Target, a Phage-Barnase-EndoU-ColicinE5/D-RelE like nuclease 3 domain-containing protein from unclassified Okeania: MLNTFLDFFLGNNPNLVVNAKAVHRGRSLKEELLNLLPTQKQIQEEATFDEVIKWFPEHSDHPDIDKGVVFRKPDSQGEVIIQVFLDKSDRVVRDAHGQVLGRKFVVKKIDDELLETFDNNNVIIVE

Starting binder, a nanobody (VHH), numbered sequentially: QVQLVESGGGLVQAGGSLRLSCAASGFTSRYMTDRWYRQAPGKEREWVAAIRSSGRTTYYADSVKGRFTISRDNAKNTVYLQMNSLKPEDTAVYYCNVLEKPEKGRLKFYWGQGTQVTVSA

The predicted pose of the binder on its target:
Amino acid sequence: MLNTFLDFFLGNNPNLVVNAKAVHRGRSLKEELLNLLPTQKQIQEEATFDEVIKWFPEHSDHPDIDKGVVFRKPDSQGEVIIQVFLDKSDRVVRDAHGQVLGRKFVVKKIDDELLETFDNNNVIIVE
Amino acid sequence: QVQLVESGGGLVQAGGSLRLSCAASGFTSRYMTDRWYRQAPGKEREWVAAIRSSGRTTYYADSVKGRFTISRDNAKNTVYLQMNSLKPEDTAVYYCNVLEKPEKGRLKFYWGQGTQVTVSA
């Protein structure tokens, strides 16, 4: 079965959703993911590829984790970066307290390799 | 099929040195970064060092800067971690990690089985 949630995050098809019931909620799911994590108050100068990617193995002990996801979103101060884990059903993995297992922060810029990895997408899937 | 084989672990006294190797095979696309991680008992996995596929740019965790050196032999498709001035705190299972970019917007991690490093006082 094609993973329509991942297709939404991999490509230039922002209206794709996980299932038929979620087709009209694709945008709201994206908005919900953006609001699931507190934003760090300190704006960082740069997000580097290595700093972003090393975070996943360091936080991946949860048994339900199937993959990692990096989102980028423009911000007035630069870029918002969001990192979360998904389970095999493409649901966001949460800790024992019900909080999203992930992070969200604002950077003034991203390095060239991270930019190239995003290409013309706003999402990176890390498997 | 992708395979990563670590070697070079063992028991060494504090102040000593070890060189870890990670031989990689079976990749079908160009990979970007080779990394070492470690995990001590009861602790989360910790990033140690990384090297870009070009071999020019290296990165280190603060805890190992100046003591550890990552390098790559492209002809052998092998990544090394030279560990000098070893401390008991460096005791851990060391894992080789390779990051592949099979297509746009996708990254894939591959892991070795790990090699034990034990540093005695």

The site combines helices with a strand, the target's Val123 to Glu127, against which the binder's CDR3 hydrogen-bonds backbone to backbone. Target Phe49, Ile53 and Pro57 offer a hydrophobic surface, with acidic Asp50 and Glu113 nearby.

All structures and binding effects here are computed; none is measured. Each variant mutates the parent sequence, the best binder so far, and is compared with it.

## Variant 1

Problem: In CDR3, Lys104 salt-bridges target Asp119, and Gly105 makes backbone hydrogen bonds with target Thr117 and Ile125. Is predicted binding gained or reduced with K104P/G105S?

Solution: Gained, and both mutations carry forward. Pro104 rests against Asp119 without the salt bridge. Ser105 keeps the backbone bonds and adds hydrogen bonds to target Asn121 and the Phe118 backbone. These may anchor the loop while proline stiffens it.

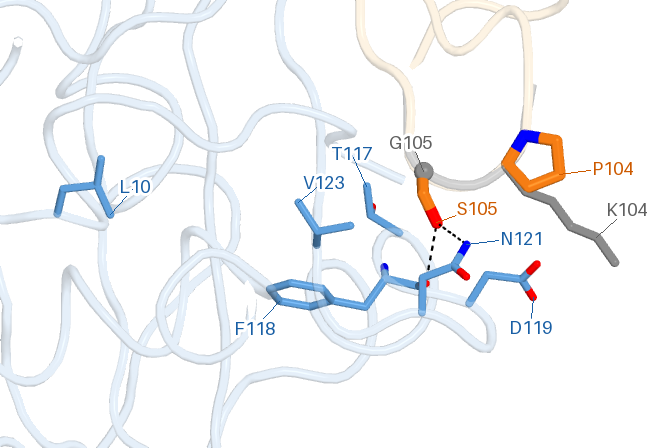
K104P/G105S near target Thr117, Phe118, Asp119 and Asn121, with old side chains gray, new ones orange and target residues blue. Throughout, dashed lines are the polar contacts of just the one model drawn; the text counts only contacts that most of the models share.

## Variant 2

Problem: Lys101 hydrogen-bonds to the target's Glu116 backbone, Pro104 touches target Asp119, and Arg106 lies against target Ile125 and salt-bridges Glu127. Would you call K101Y/P104K/R106W a gain or a loss?

Solution: Seemingly a large loss in predicted binding. The variant cannot be placed with confidence, so its contacts are unknown. Removing the charge opposite Glu127 may contribute.

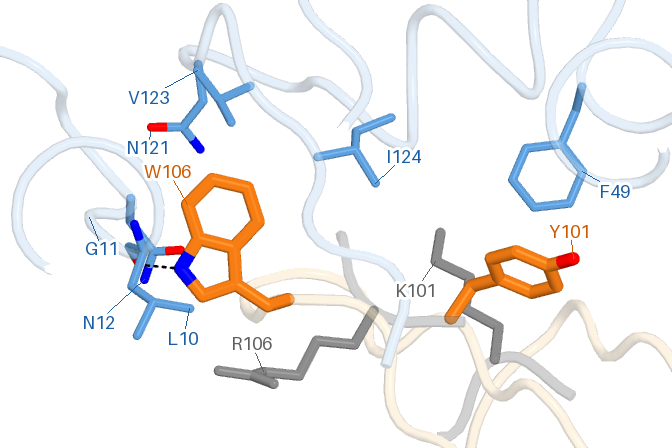
R106W and K101Y near target Leu10, Phe49 and Ile124.

## Variant 3

Problem: Met32 in CDR1 touches target Phe49 and Glu113. Lys101 bonds to the target's Glu116 backbone, while Pro102 has no stable contact. What consequence does M32I/K101R/P102L have for binding?

Solution: Predicted binding becomes stronger, and all three mutations stay. Ile32 keeps only Phe49, a suitable hydrophobic partner. Arg101 hydrogen-bonds to target Thr117, although Ser105 loses its backbone-to-backbone bond there. Leu102 grazes target Glu127, and binder Arg106 and Lys108 settle against it. A better-seated CDR3 may explain the gain.

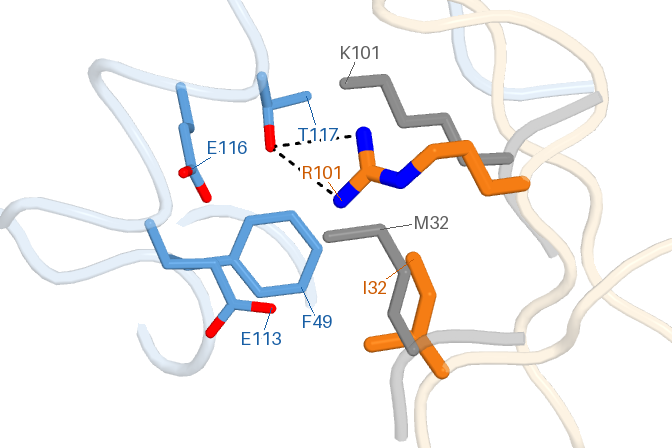
M32I and K101R near target Phe49, Glu113, Glu116 and Thr117.

## Variant 4

Problem: Tyr59 in CDR2 just brushes target Asp50, and Arg101 hydrogen-bonds to target Thr117. Is Y59K/R101A worth pursuing?

Solution: Not for binding, which is predicted to be about the same, so the parent sequence stands. Lys59 forms a salt bridge with Asp50, while Ala101 loses contact. The changes may cancel, or neither may matter much.

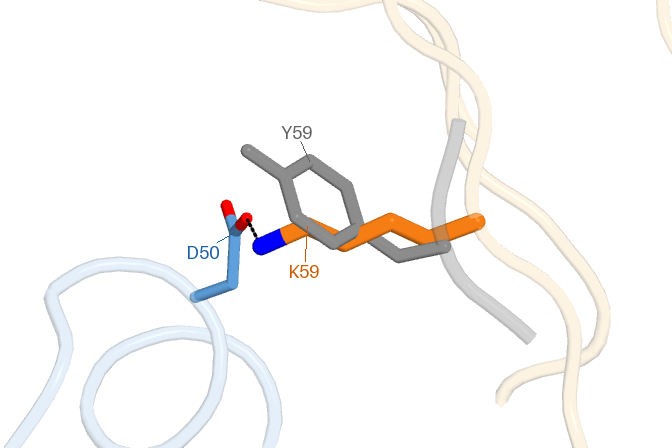
Y59K beside target Asp50.

## Variant 5

Problem: Arg30 in CDR1 and Glu100 and Glu103 in CDR3 make no lasting contact with the target. Does R30K/E100A/E103Q enhance binding?

Solution: Yes, it enhances predicted binding and becomes the parent sequence. Gln103 only grazes target Met1, and the others remain out of contact. Contacts explain little here, but shedding negative charge plausibly helps beside an acidic site.

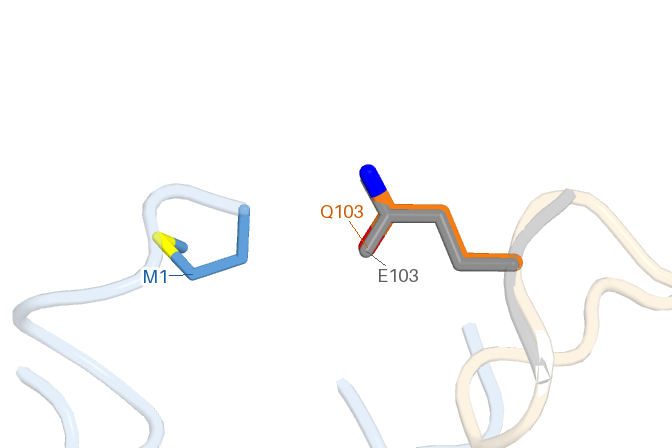
E103Q beside target Met1.

## Variant 6

Problem: Arg52 in CDR2 salt-bridges target Asp50 and Glu113, and Lys108 rests against target Glu127. Is binding gained or reduced with R52V/K108Y?

Solution: Sharply reduced in the prediction, with no reliable binding position. Both mutations remove a positive charge facing target carboxylates, a likely cause. The variant is dropped.

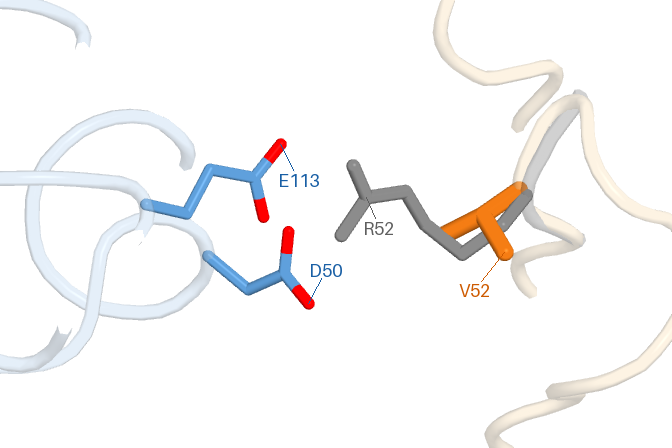
R52V, overlaid on the parent's pose, near target Asp50 and Glu113.

## Variant 7

Problem: Ile32 sits against target Phe49, and Pro104 against target Asp119. In your view, is I32L/P104R a gain or a loss?

Solution: Seemingly neither; predicted binding is a wash, and the parent sequence stays. Leu32 still meets Phe49, and Arg104 adds a salt bridge to Asp119. That ion pair may be worth little, or may merely offset losing proline's rigidity.

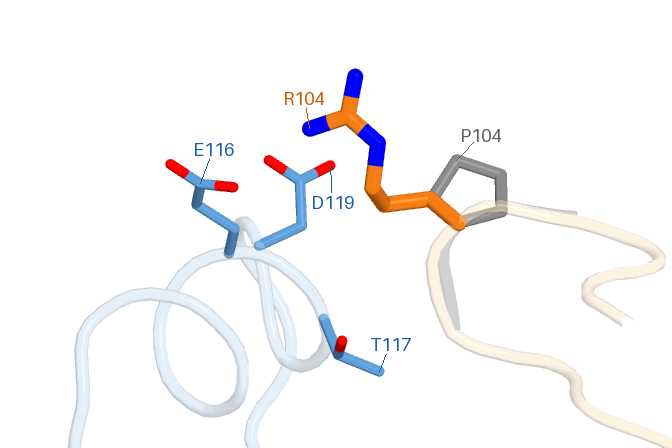
P104R near target Glu116, Thr117 and Asp119.

## Variant 8

Problem: Arg52 pairs with target Asp50 and Glu113. Phe109 covers target Ile53, Pro57 and Val126, and its backbone bonds to Glu127. What does R52T/F109L do to binding?

Solution: Predicted binding becomes much weaker, and no trustworthy complex emerges. Threonine cannot form salt bridges, and leucine offers less hydrophobic surface than phenylalanine; either could be responsible.

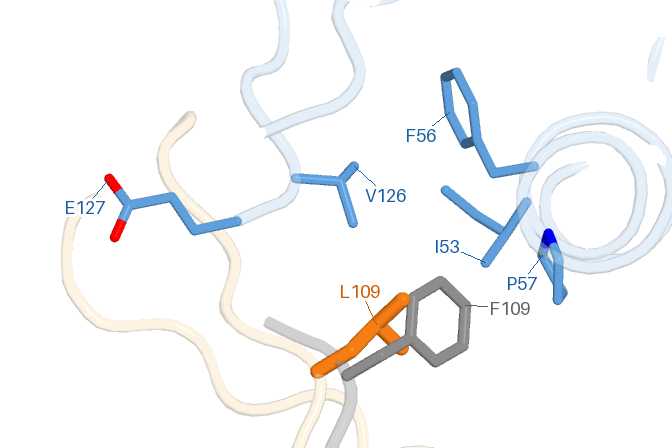
F109L near target Ile53, Phe56, Pro57 and Val126.

## Variant 9

Problem: Neither Tyr31 nor Asp34 in CDR1 stays in contact with the target. Is Y31V/D34E worth pursuing?

Solution: Yes, it is predicted to bind better, and both mutations carry forward. The new residues make no steady contact either, but the binder's framework Arg45 gains a hydrogen bond to target Ser60. The effect is presumably indirect.

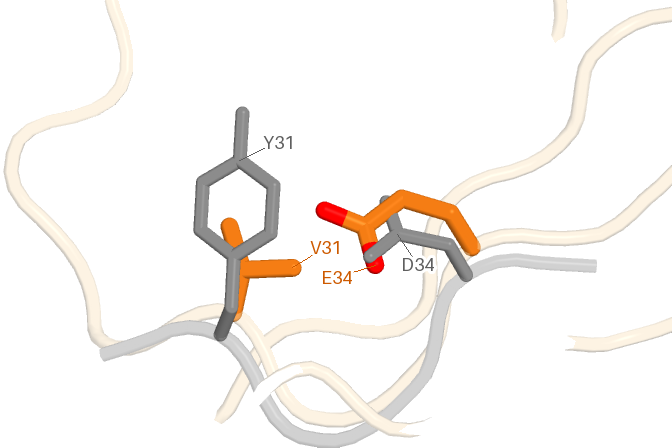
Y31V and D34E, with no target residue close enough to draw.

## Variant 10

Problem: Tyr59 grazes target Asp50, and Arg101 hydrogen-bonds to target Thr117. Does Y59H/R101L enhance binding?

Solution: No, it reduces predicted binding and is set aside. Neither new residue holds a contact, and binder Arg106 shifts its packing from target Glu127 to Ile125. Losing Arg101 may hurt here, whereas in Y59K/R101A the new salt bridge could have compensated.

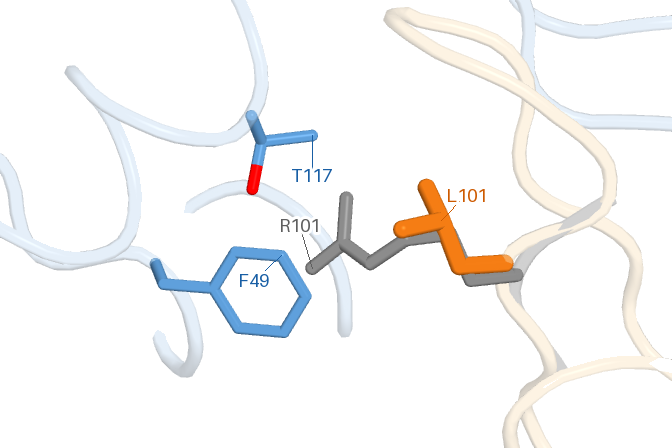
R101L near target Phe49 and Thr117.

## Variant 11

Problem: Arg101 bonds to target Thr117, and Ser105 to target Thr117, Phe118, Asn121 and Ile125. Leu107 nestles among target Phe49, Ile53, Thr117, Ile124 and Val126. Is binding gained or reduced with R101P/S105G/L107F?

Solution: Greatly reduced in the prediction, and the binder shifts position. Pro101 loses contact, and Gly105 keeps only its backbone bond to Ile125. Phe107 retains its backbone bonds to the strand but loses Phe49, Ile53 and Val126. The ring may fit this hollow poorly, though all three mutations could contribute.

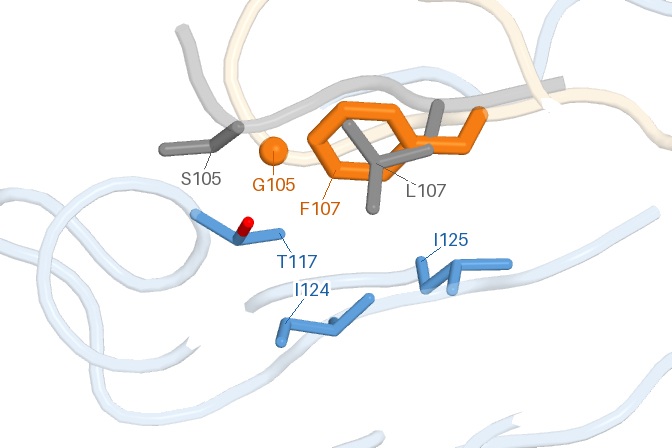
L107F and S105G near target Thr117, Ile124 and Ile125, with the parent overlaid on the variant's pose.

## Variant 12

Problem: Arg101 hydrogen-bonds to target Thr117, and Pro104 leans on target Asp119. Would you judge R101L/P104L a gain or a loss?

Solution: Seemingly a loss in predicted binding, so the parent sequence stands. Leu104 still touches Asp119, but Leu101 has no steady partner, and binder Arg45 releases target Pro57 and Ser60. The recurrence of R101L suggests that leucine is a poor substitute for arginine here.

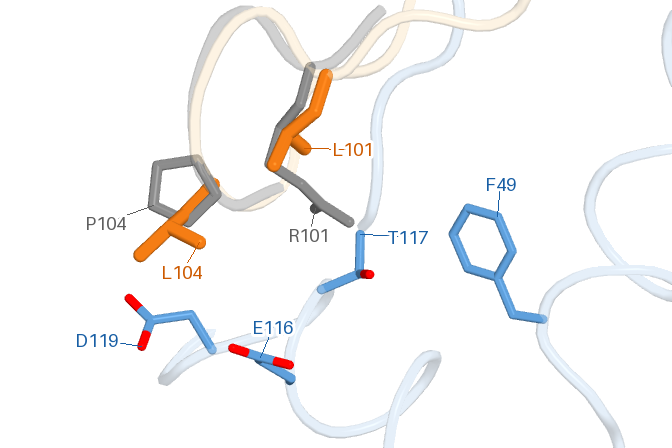
P104L and R101L near target Phe49, Thr117 and Asp119.

## Variant 13

Problem: Arg52 salt-bridges target Asp50 and Glu113, Tyr59 brushes that aspartate, and Arg106 salt-bridges target Glu127. What consequence does R52T/Y59F/R106T have?

Solution: Predicted binding becomes far weaker, with no dependable placement on the target. Losing charge pairing at both the helices and the strand is the likely reason.

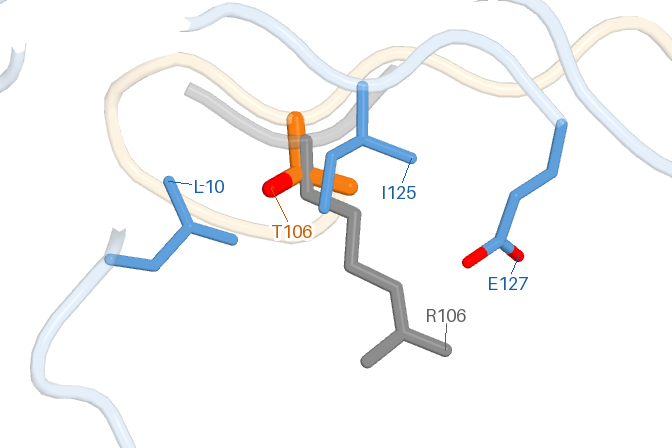
R106T, overlaid on the parent's pose, near target Leu10, Ile125 and Glu127.

## Variant 14

Problem: Ile32 touches target Phe49, Arg52 pairs with target Asp50 and Glu113, and Arg101 bonds to target Thr117. Is I32N/R52H/R101W worth pursuing?

Solution: No, it is predicted to bind far worse. Asn32 adds a hydrogen bond to Glu113, Trp101 meets Phe49, and binder Arg35 pairs with Asp50. However, His52 only skims Glu113, and binder Leu107 loses target Thr117 and Ile124. The new contacts apparently cannot replace the lost salt bridges and packing.

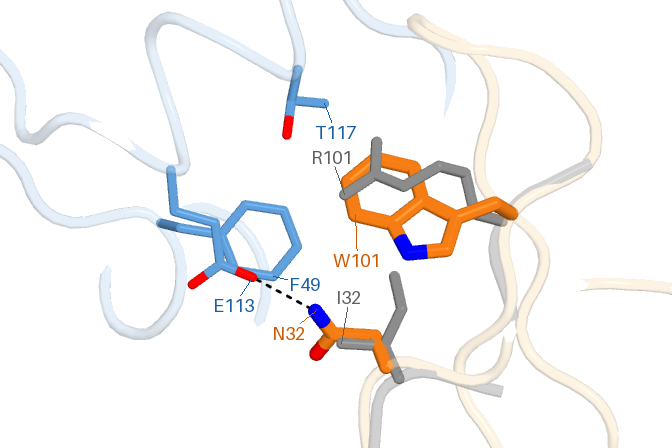
R101W and I32N near target Phe49, Glu113 and Thr117.

## Variant 15

Problem: Arg101 bonds to target Thr117, Ser105 bonds around target Phe118 and Asn121, and Phe109 covers target Ile53, Pro57 and Val126. Does R101W/S105Y/F109Y enhance binding?

Solution: No, it severely reduces predicted binding, and the binder's position becomes uncertain. Tyrosine may crowd the space that serine fits, or bring a hydroxyl onto the hydrophobic patch; tryptophan could also interfere.

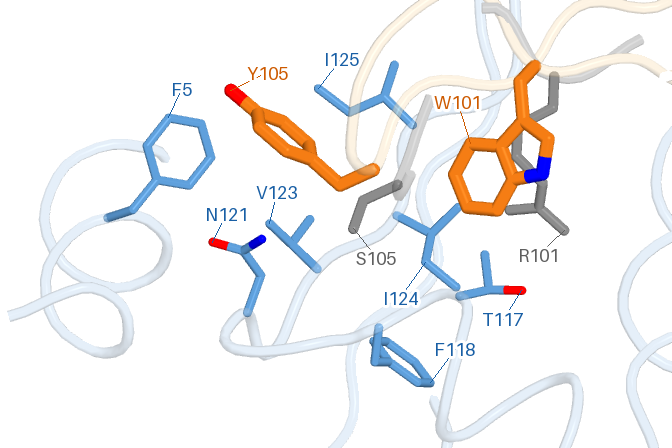
S105Y and R101W near target Thr117, Phe118, Asn121 and Val123.

## Variant 16

Problem: Ile32 contacts target Phe49. Arg106 and Lys108 both rest against target Glu127, with Arg106 forming a salt bridge. Is binding gained or reduced with I32V/R106Y/K108R?

Solution: Reduced, according to the prediction. Val32 keeps Phe49, Tyr106 touches target Ile125 and hydrogen-bonds to Glu127, and Arg108 takes over the salt bridge. Yet binder Arg45 loses target Pro57 and Ser60, and Leu107 loses target Thr117, suggesting a looser overall fit.

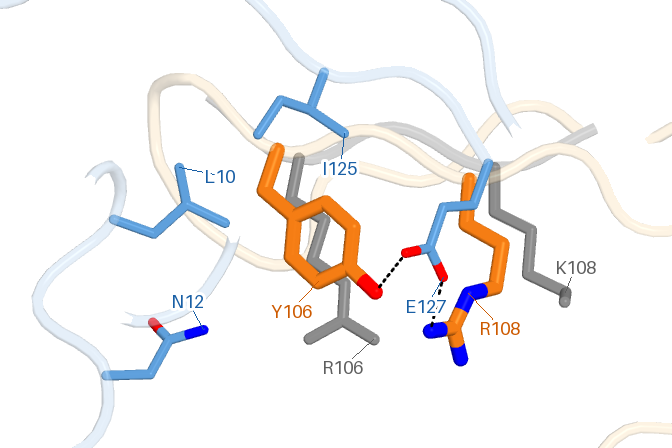
R106Y and K108R near target Asn12, Ile125 and Glu127.

## What the target wants

The best design is variant 9, carrying R30K/Y31V/M32I/D34E/E100A/K101R/P102L/E103Q/K104P/G105S. It has a confidently modelled interface and far better predicted binding than the start.

Final sequence: QVQLVESGGGLVQAGGSLRLSCAASGFTSKVITERWYRQAPGKEREWVAAIRSSGRTTYYADSVKGRFTISRDNAKNTVYLQMNSLKPEDTAVYYCNVLARLQPSRLKFYWGQGTQVTVSA

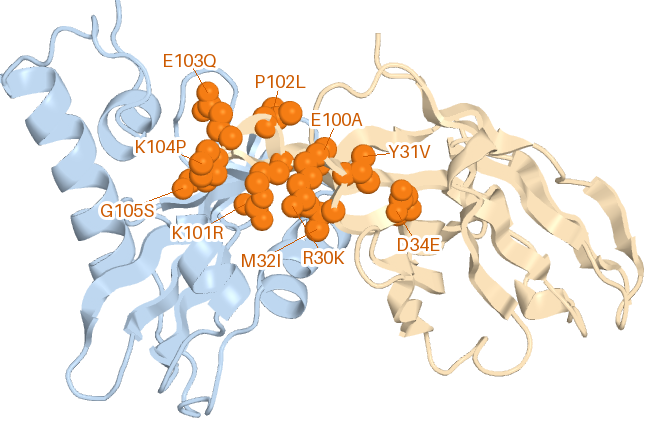
The final complex, with the target pale blue, the binder pale orange and mutated side chains as orange spheres.

The predictions favor a CDR3 paired with the target's strand through the backbones of binder residues 105, 107 and 109. Leu107 and Phe109, supported by Ile32, Tyr37, Leu99 and Trp111, cover the target's hydrophobic surface around Phe49, Ile53, Pro57 and Val126. Position 105 suits small, polar serine, and 104 suits proline.

They also favor arginine at 52 for target Asp50 and Glu113, at 106 for target Glu127, and at 101 for target Thr117, while binder Arg45 reaches target Pro57 and Ser60. Neutral residues at 100 and 103 appear preferable to glutamate.

Because mutations come in groups, individual roles remain inferences. Still, the predictions argue against replacing Arg52 or Arg106, placing bulky hydrophobic residues at 101, adding aromatic rings at 105 or 107, or assuming that another salt bridge guarantees a gain.